Engineering an antibody Fv against a Rhodospirillales thermonuclease family protein

The target was a thermonuclease family protein from Rhodospirillales, or possibly one domain of it: MRRVALLLLVIALPARAESLSGPARVIGGDRLEVAGRTLRLAGIDAPEPGQRCTRDGREYSCGRIAATALMDLTAGVTVACEILGAGDPAPARCRLPDGYDLSEGMVYTGWALAFPREDNPLLAQETIARERRHGLWRGRFVPPWKWRQTRAQERR

The starting design was an antibody Fv: VH: EVQLVESGGGLVQPGGSLRLSCAASGFSINIHSMHWVRQAPGKGLEWVASISVSADLTYYADSVKGRFTISADTSKNTAYLQMNSLRAEDTAVYYCAREPRFLNDLVVYALDYWGQGTLVTVSS VL: DIQMTQSPSSLSASVGDRVTITCRASQDIDDDLAWYQQKPGKAPKLLIYSATSLQSGVPSRFSGSRSGTDFTLTISSLQPEDFATYYCQQGYSDPLLWTFGQGTKVEIK

Co-folded model of the target and the binder:
């Protein structure tokens, strides 16, 4: 009696790119809901919904305006998102029907920063936005990651 | 440690050419903007040119436009100033300088680090 | 072009004096003004950025202020090491076309 041991080779198939498409419901300048999923736009950091900035010596709600900028980009169109990882919100690369990247749009309009700061291809668009004084760059602001850090310290 | 080291200065005849180099260390020139500022002997500071490397945007003072070209090589972390059709009034110490995006979490438009300069003399 | 008119062109002062240098912009430049110190034979050094913010490592006797298009650098108690030429610089231009003031030479009596 020869026992044949069947060795199951678990082949790690490449993960299929999970894609969602539909109208966007904007939550903030870097967050939206598409097809019932809450998503975070990859490669950027936008002012938080409660964040305020200054321009010409006056305070304004830059977090609310950043959300409006994303609403303007996504108005009346189907947004297509590739899910890049796990989580809620899940990181995603989202595009308009013509292929325009929403993360690139938010940075170029000056309503989000390239994040993380190292090896980020969106630094080119951020540089253009700063040089042309788009959005946030027409005034003064605290970077969103620093603003969150300060708020976390205050709650302790 | 941030350092900027200029080189390539020297004596040149009017109508001649020189290429200045600014070797940067302690930061990436792709993230910051790089500037050239010159100072004629006994005179004040004069802004010459800038490059925002990540966006390939360049700007020039009117006094050098069409004659000077600023460029960068990110693989060498080095900025350059190609100076053509040199004139006696281009005689100066040439500084390279860095423009950071933020200082103390504030947006700035200032030059926080400077090289020690390289002398260019344009004389017959 | 935005012109930066700096005054005085030179001054003499004693150790301990309060020194004031002014820079006037030809138009509104918001707070986009920097002050630099240059000692003989050396590169310029950033002192003040955004009109009033002190650069790290700069002594607290240096301060900057703004009133409209008039900007002031103040040295509250002049020290021997403050012998230098001081420059203002605007960074407001769009496209980026920076300009410097003519400089103020501070001489110690």
């Amino acid at each position: 009696m020869r026992r044949v041991a069947l060795l199951l080779l678990v082949i790690a198939l490449p993960a299929r790119a999970e894609s969602l498409s539909g109208p966007a419901r904007v939550i903030g300048g870097d967050r939206l809901e598409v097809a019932g999923r809450t998503l975070r736009l990859a490669g950027i950091d936008a002012p938080e919904p409660g964040q305020r900035c200054t321009r010409d010596g006056r305070e304004y709600s830059c977090g609310r305006i950043a959300a409006t900028a994303l609403m303007d980009l996504t108005a009346g169109v189907t947004v297509a998102c590739e899910i890049l990882g796990a989580g809620d919100p899940a990181p995603a690369r989202c595009r308009l029907p013509d292929g325009y990247d929403l993360s690139e749009g938010m940075v170029y309009t000056g309503w989000a920063l390239a994040f993380p700061r190292e090896d980020n291809p969106l630094l080119a668009q951020e540089t253009i936005a700063r040089e042309r004084r788009h959005g946030l760059w027409r005034g003064r602001f605290v970077p969103p990651w620093k603003w969150r850090q300060t708020r976390a310290q205050e709650r302790r | 440690e941030v350092q900027l080291v200029e080189s390539g200065g020297g004596l040149v005849q009017p109508g001649g050419s020189l290429r200045l180099s600014c070797a940067a260390s302690g930061f990436s020139i792709n993230i910051h903007s790089m500037h050239w500022v010159r100072q004629a002997p006994g005179k004040g500071l004069e802004w010459v040119a800038s490059i925002s490397v990540s966006a390939d945007l360049t700007y020039y003072a009117d006094s050098v436009k069409g004659r000077f070209t600023i460029s960068a090589d990110t693989s060498k972390n080095t900025a350059y100033l190609q100076m053509n059709s040199l004139r006696a009034e281009d005689t100066a110490v040439y500084y390279c300088a860095r423009e950071p995006r933020f200082l103390n979490d504030l947006v700035v438009y200032a030059l926080d680090y400077w090289g020690q300069g390289t002398l260019v003399t344009v004389s017959s | 072009d935005i012109q930066m008119t700096q005054s005085p062109s030179s001054l003499s002062a004693s150790v301990g004096d309060r020194v004031t240098i002014t820079c006037r912009a030809s138009q509104d430049i918001d707070d986009d003004l920097a002050w630099y110190q240059q000692k003989p034979g050396k590169a310029p050094k950033l002192l003040i950025y955004s009109a009033t913010s002190l650069q790290s490592g700069v002594p607290s006797r240096f301060s900057g202020s703004r009133s409209g298009t008039d900007f002031t650098l103040t040295i509250s108690s002049l020290q021997p090491e403050d012998f230098a030429t001081y420059y203002c610089q605007q960074g407001y231009s769009d496209p980026l076309l920076w300009t410097f003031g003519q400089g103020t030479k501070v001489e110690i009596k």

Antibody residues carry the prefix H: (heavy chain) or L: (light chain), target residues carry none, and numbering runs sequentially along each chain. All structures and effects on binding were computed, not measured.

In the starting model, CDR-H3 occupied the center of an arginine-rich site. H:E99 formed a salt bridge with R130, H:F102 and H:V107 covered W137 and F141, and H:Y109 lay against R130 and R133. CDR-H2 met the helix bearing T127 and E131, while L:D32 paired with R133 and R140. Each variant was made from the best design so far, called the parent sequence.

1. The first variant was H:R101Y + H:V107P + L:G91S. H:R101 had paired with E126 but lay near the like-charged R117 and R130, H:V107 had touched W137 and F141, and L:G91 had made a backbone hydrogen bond to R133. The calculation strongly favored this variant, which became the parent sequence. H:Y101 hydrogen-bonded to E126 and T127 and rested against R130 and W137, H:P107 extended its contacts to R140, and L:S91 kept the backbone bond. Elsewhere, H:P100 gained a backbone hydrogen bond to R130, and L:R66 a salt bridge with D56. Relief of charge repulsion and a stiffer loop may both have contributed.

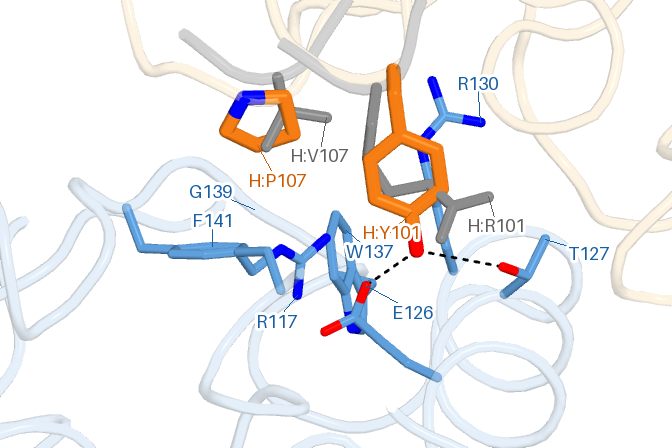
H:R101Y and H:V107P are shown near E126, R130, W137 and F141, with old side chains gray, new ones orange and target residues blue. Dashes in these pictures mark polar contacts in a single prediction; a bond that most other predictions lack is treated as absent in the text.

2. H:S52R + H:P107V changed a CDR-H2 serine that had touched E131 and the proline that had rested on W137, R140 and F141. The predicted effect was strongly negative, and the parent sequence was kept. The antibody could not be placed reliably, so there were no new contacts to interpret. Crowding by arginine or the loss of proline's rigidity might have been responsible.

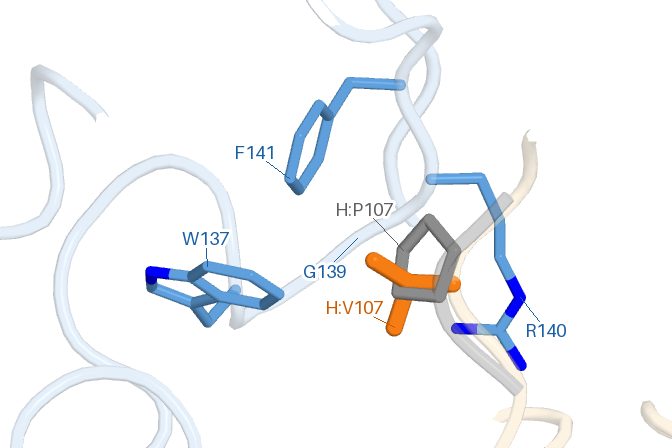
H:P107V is shown beside W137, R140 and F141.

3. H:S28T + L:D30E altered the first CDR of each chain. H:S28 had made no lasting contact, and L:D30 had sat against D56, another acid. The modelled interaction got stronger, and both mutations were carried forward. H:T28 remained clear of the target, while L:E30 just grazed R138. Easing repulsion from D56 was a plausible reason, although the mutations were not tested separately.

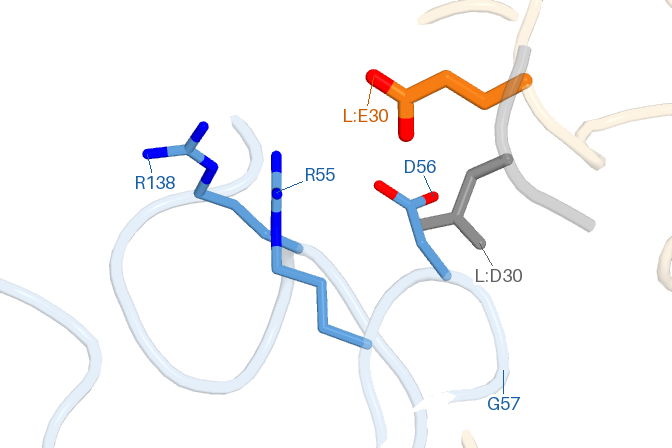
L:D30E is shown with R55, D56 and R138.

4. In H:E99N + H:Y101R, the replaced glutamate had formed a salt bridge with R130, and the tyrosine had contacted T127 and R130. The pair was expected to reduce affinity greatly and was discarded. H:N99 offered R130 only a hydrogen bond, and H:Y109 lost its bond to the W137 backbone. H:R101 regained the E126 salt bridge but again approached R117 and R130. Removing an acid and adding a base probably suited this positive surface poorly.

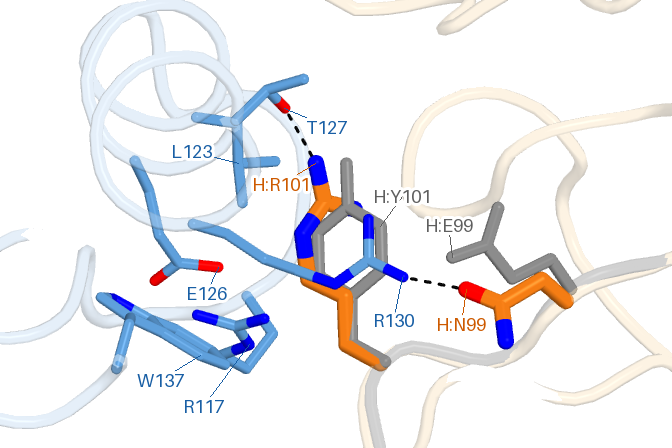
H:E99N and H:Y101R are shown among R117, E126, T127 and R130.

5. L:L96P replaced a CDR-L3 leucine that had only brushed E131. It was predicted to be tolerated, with essentially no change, and was not adopted. Proline likewise skimmed E131, and H:Y101 gained a backbone hydrogen bond to R130. The side chain at L:96 apparently contributed little.

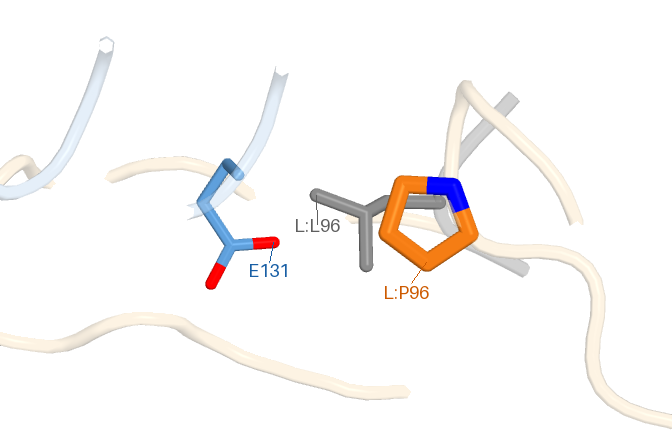
L:L96P is shown next to E131.

6. H:D105G + L:S53D changed an aspartate that had lain against K146 and a CDR-L2 serine at the fringe of R140. This variant was strongly disfavored by the calculation and set aside. L:D53 formed a salt bridge with R140, but H:G105 made only glancing contact with F141 and P143. Losing the K146 contact or loosening CDR-H3 may have outweighed the new charge pair.

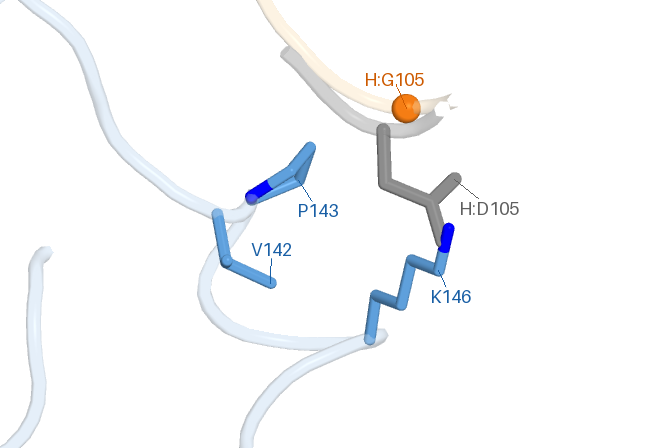
H:D105G is shown with V142, P143 and K146.

7. L:S53L + L:S93G replaced two serines, the first scarcely reaching R140 and the second resting on R133. The modelled interaction got weaker, so the parent sequence stood. L:L53 settled against R140, whereas L:G93 left R133 and only brushed E131. The cost could have come from that lost contact, or from placing a hydrophobic group beside a charged one.

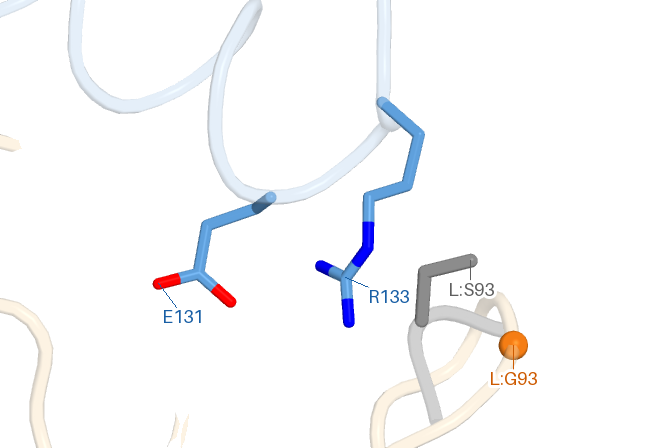
L:S93G is shown near E131 and R133.

8. H:Y101W + H:L106Y + L:D32W introduced three aromatic side chains. H:Y101 had hydrogen-bonded to T127, H:L106 had lightly touched R140, F141 and V142, and L:D32 had paired with R133. The combination was predicted to be severely damaging and was dropped. H:W101 lay against E126, T127 and R130, H:Y106 met its neighbors more fully, and L:W32 covered G139 and R140. The added packing probably could not make up for the lost hydrogen bond and salt bridge.

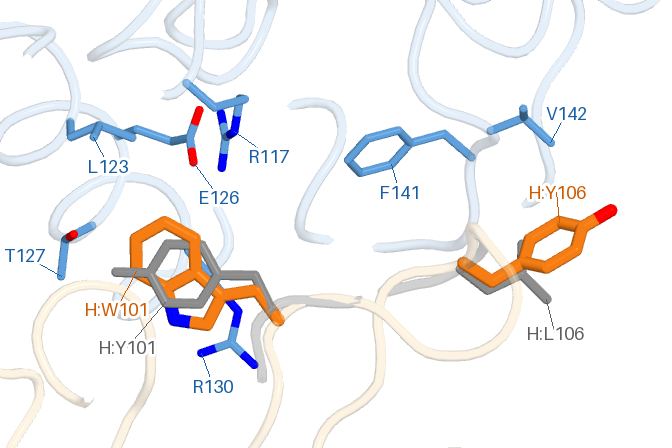
H:Y101W and H:L106Y are shown with E126, T127, R130, F141 and V142.

9. H:Y109Q replaced a tyrosine that had lain along R130 and R133 and hydrogen-bonded to the W137 backbone. A large reduction in affinity was expected, and tyrosine was retained. Glutamine made just a hydrogen bond to R133. The ring seemed to do two jobs, giving the arginines a flat surface and holding its hydroxyl within reach of the target backbone.

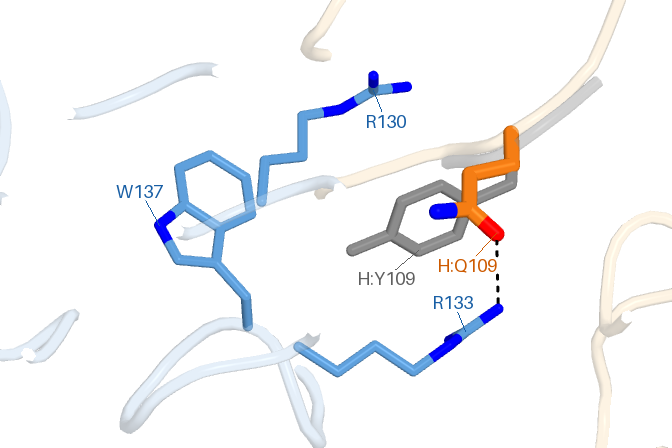
H:Y109Q is shown among R130, R133 and W137.

10. H:F102E put an acid in place of the phenylalanine nestled against W137, F141 and P143. The calculation strongly disfavored the mutation, and it was not kept. No dependable binding arrangement emerged. This nonpolar patch presumably could not repay the cost of stripping water from a carboxylate, despite the basic residues around it.

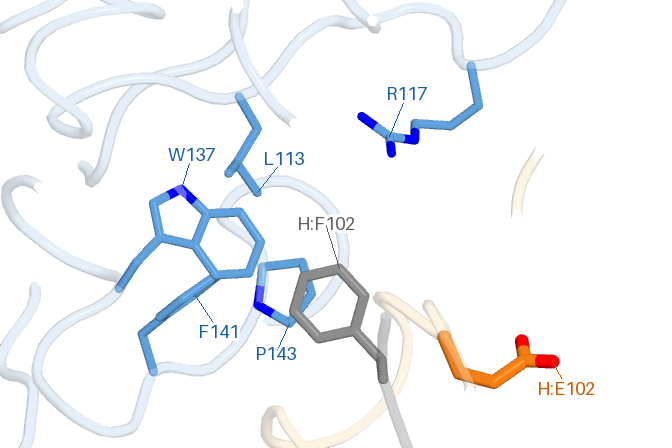
H:F102E is shown with W137, F141 and P143.

11. H:F102D + H:Y109L changed the same phenylalanine, together with the tyrosine that had contacted R130, R133 and W137. The predicted effect was strongly negative, leaving the parent sequence unchanged. The complex was too uncertain for contacts to be assigned, but the result was consistent with variants 9 and 10, in which each ring had been removed alone.

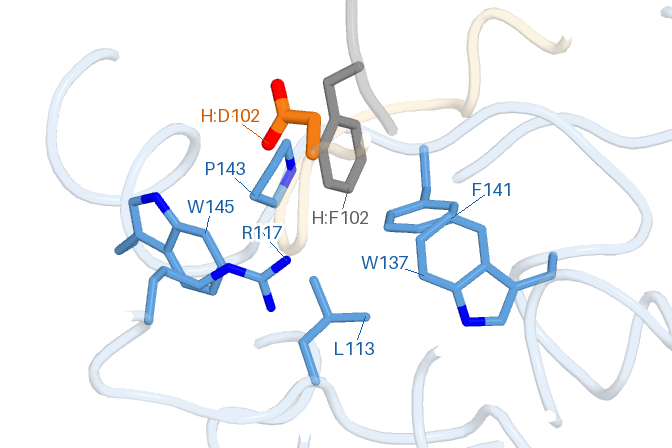
H:F102D, laid onto the pose of the parent sequence, is shown near W137, F141 and P143.

12. H:Y101V + H:D105M + L:S93E altered the tyrosine on T127 and R130, the aspartate on K146 and the serine on R133. The modelled interaction got much weaker, and none of the mutations was adopted. H:V101 touched W137 instead of T127 and R130, H:M105 still met K146, and L:E93 hardly reached R133. Loss of the tyrosine's contacts was one likely cause, though the other mutations may have shared the cost.

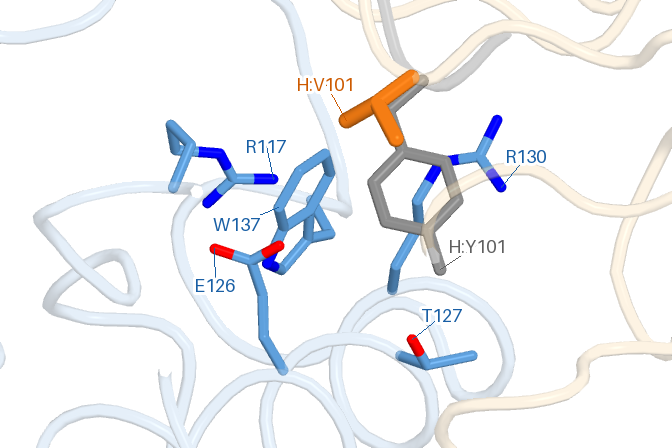
H:Y101V is shown with T127, R130 and W137.

13. H:P100R + H:Y101W replaced a proline in slight contact with R130 and the adjacent tyrosine bonded to T127. Predicted to be highly damaging, the pair was rejected. The model gave no trustworthy placement of the antibody. Another positive charge near R130 and extra bulk in the loop were possible explanations.

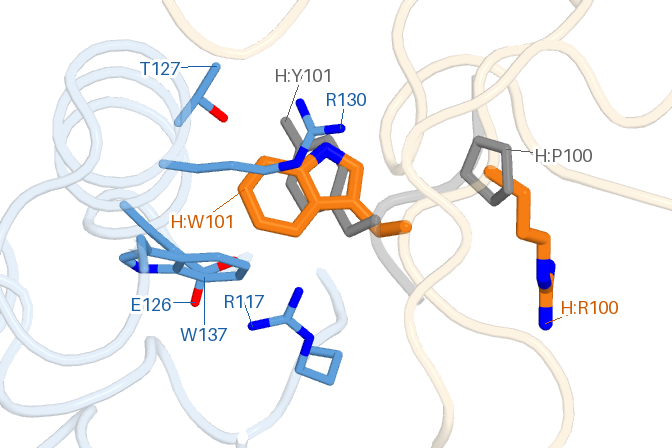
H:P100R and H:Y101W, laid onto the pose of the parent sequence, are shown near E126, T127 and R130.

14. H:H32D changed a CDR-H1 histidine that had made no persistent contact with the target. It was expected to enhance affinity, and the variant became the parent sequence. H:D32 also stayed off the target, while H:Y101 gained a backbone hydrogen bond to R130. That bond had appeared without benefit in variant 5, so the contacts did not readily explain the result. Longer-range attraction to the basic site was one possibility.

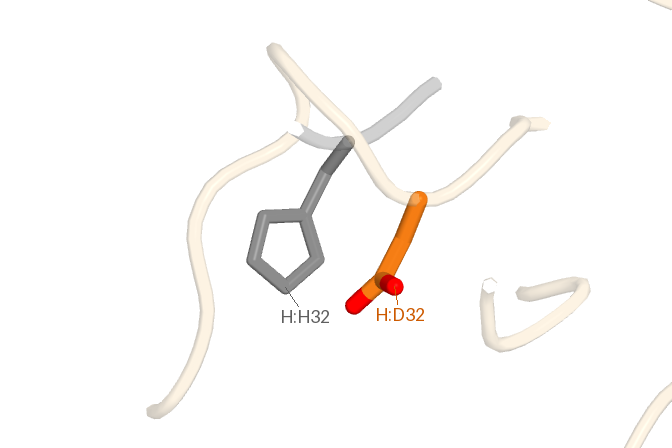
H:H32D is shown with no target residue close enough to be drawn.

Variant 14 was the best design overall, and the calculation strongly favored it over the start. It carried H:S28T + H:H32D + H:R101Y + H:V107P + L:D30E + L:G91S, and its interface was predicted with confidence.

Its sequence was: VH: EVQLVESGGGLVQPGGSLRLSCAASGFTINIDSMHWVRQAPGKGLEWVASISVSADLTYYADSVKGRFTISADTSKNTAYLQMNSLRAEDTAVYYCAREPYFLNDLPVYALDYWGQGTLVTVSS VL: DIQMTQSPSSLSASVGDRVTITCRASQDIEDDLAWYQQKPGKAPKLLIYSATSLQSGVPSRFSGSRSGTDFTLTISSLQPEDFATYYCQQSYSDPLLWTFGQGTKVEIK

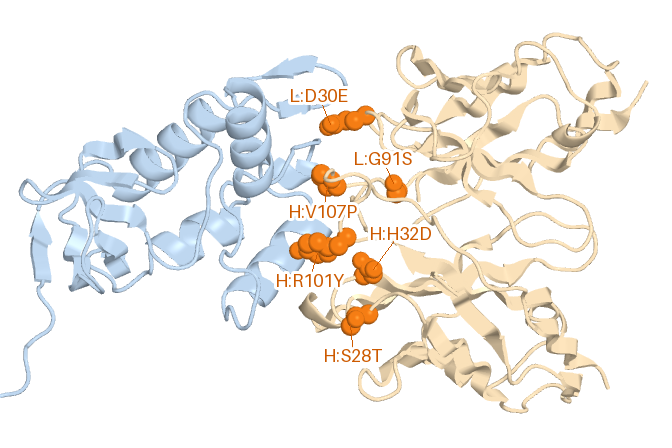
The whole final complex is shown with the target pale blue, the antibody pale orange and the side chains that differ from the start as orange spheres.

Against this target, the predictions favored an interface carried by three aromatic residues in CDR-H3: H:F102 on the nonpolar patch of W137, F141 and P143; H:Y109 against R130 and R133; and H:Y101 hydrogen-bonded to E126 and T127. Single mutations supported the first two, whereas the evidence for H:Y101, and for the rigid H:P107 nearby, came only from combinations.

Around this core, the predictions favored acids facing the target's basic residues. In the final model, H:E99 paired with R130, H:D105 with K146, L:D32 with R138 and R140, and L:E30 with R55 and R138, although L:E30 also lay near D56. A new salt bridge or extra packing did not guarantee a predicted gain. The results argued against putting an acid on the nonpolar patch or removing the ring of H:Y109 and, less directly, against adding arginine near R130, replacing contacting side chains with glycine, or trading polar contacts for bulk.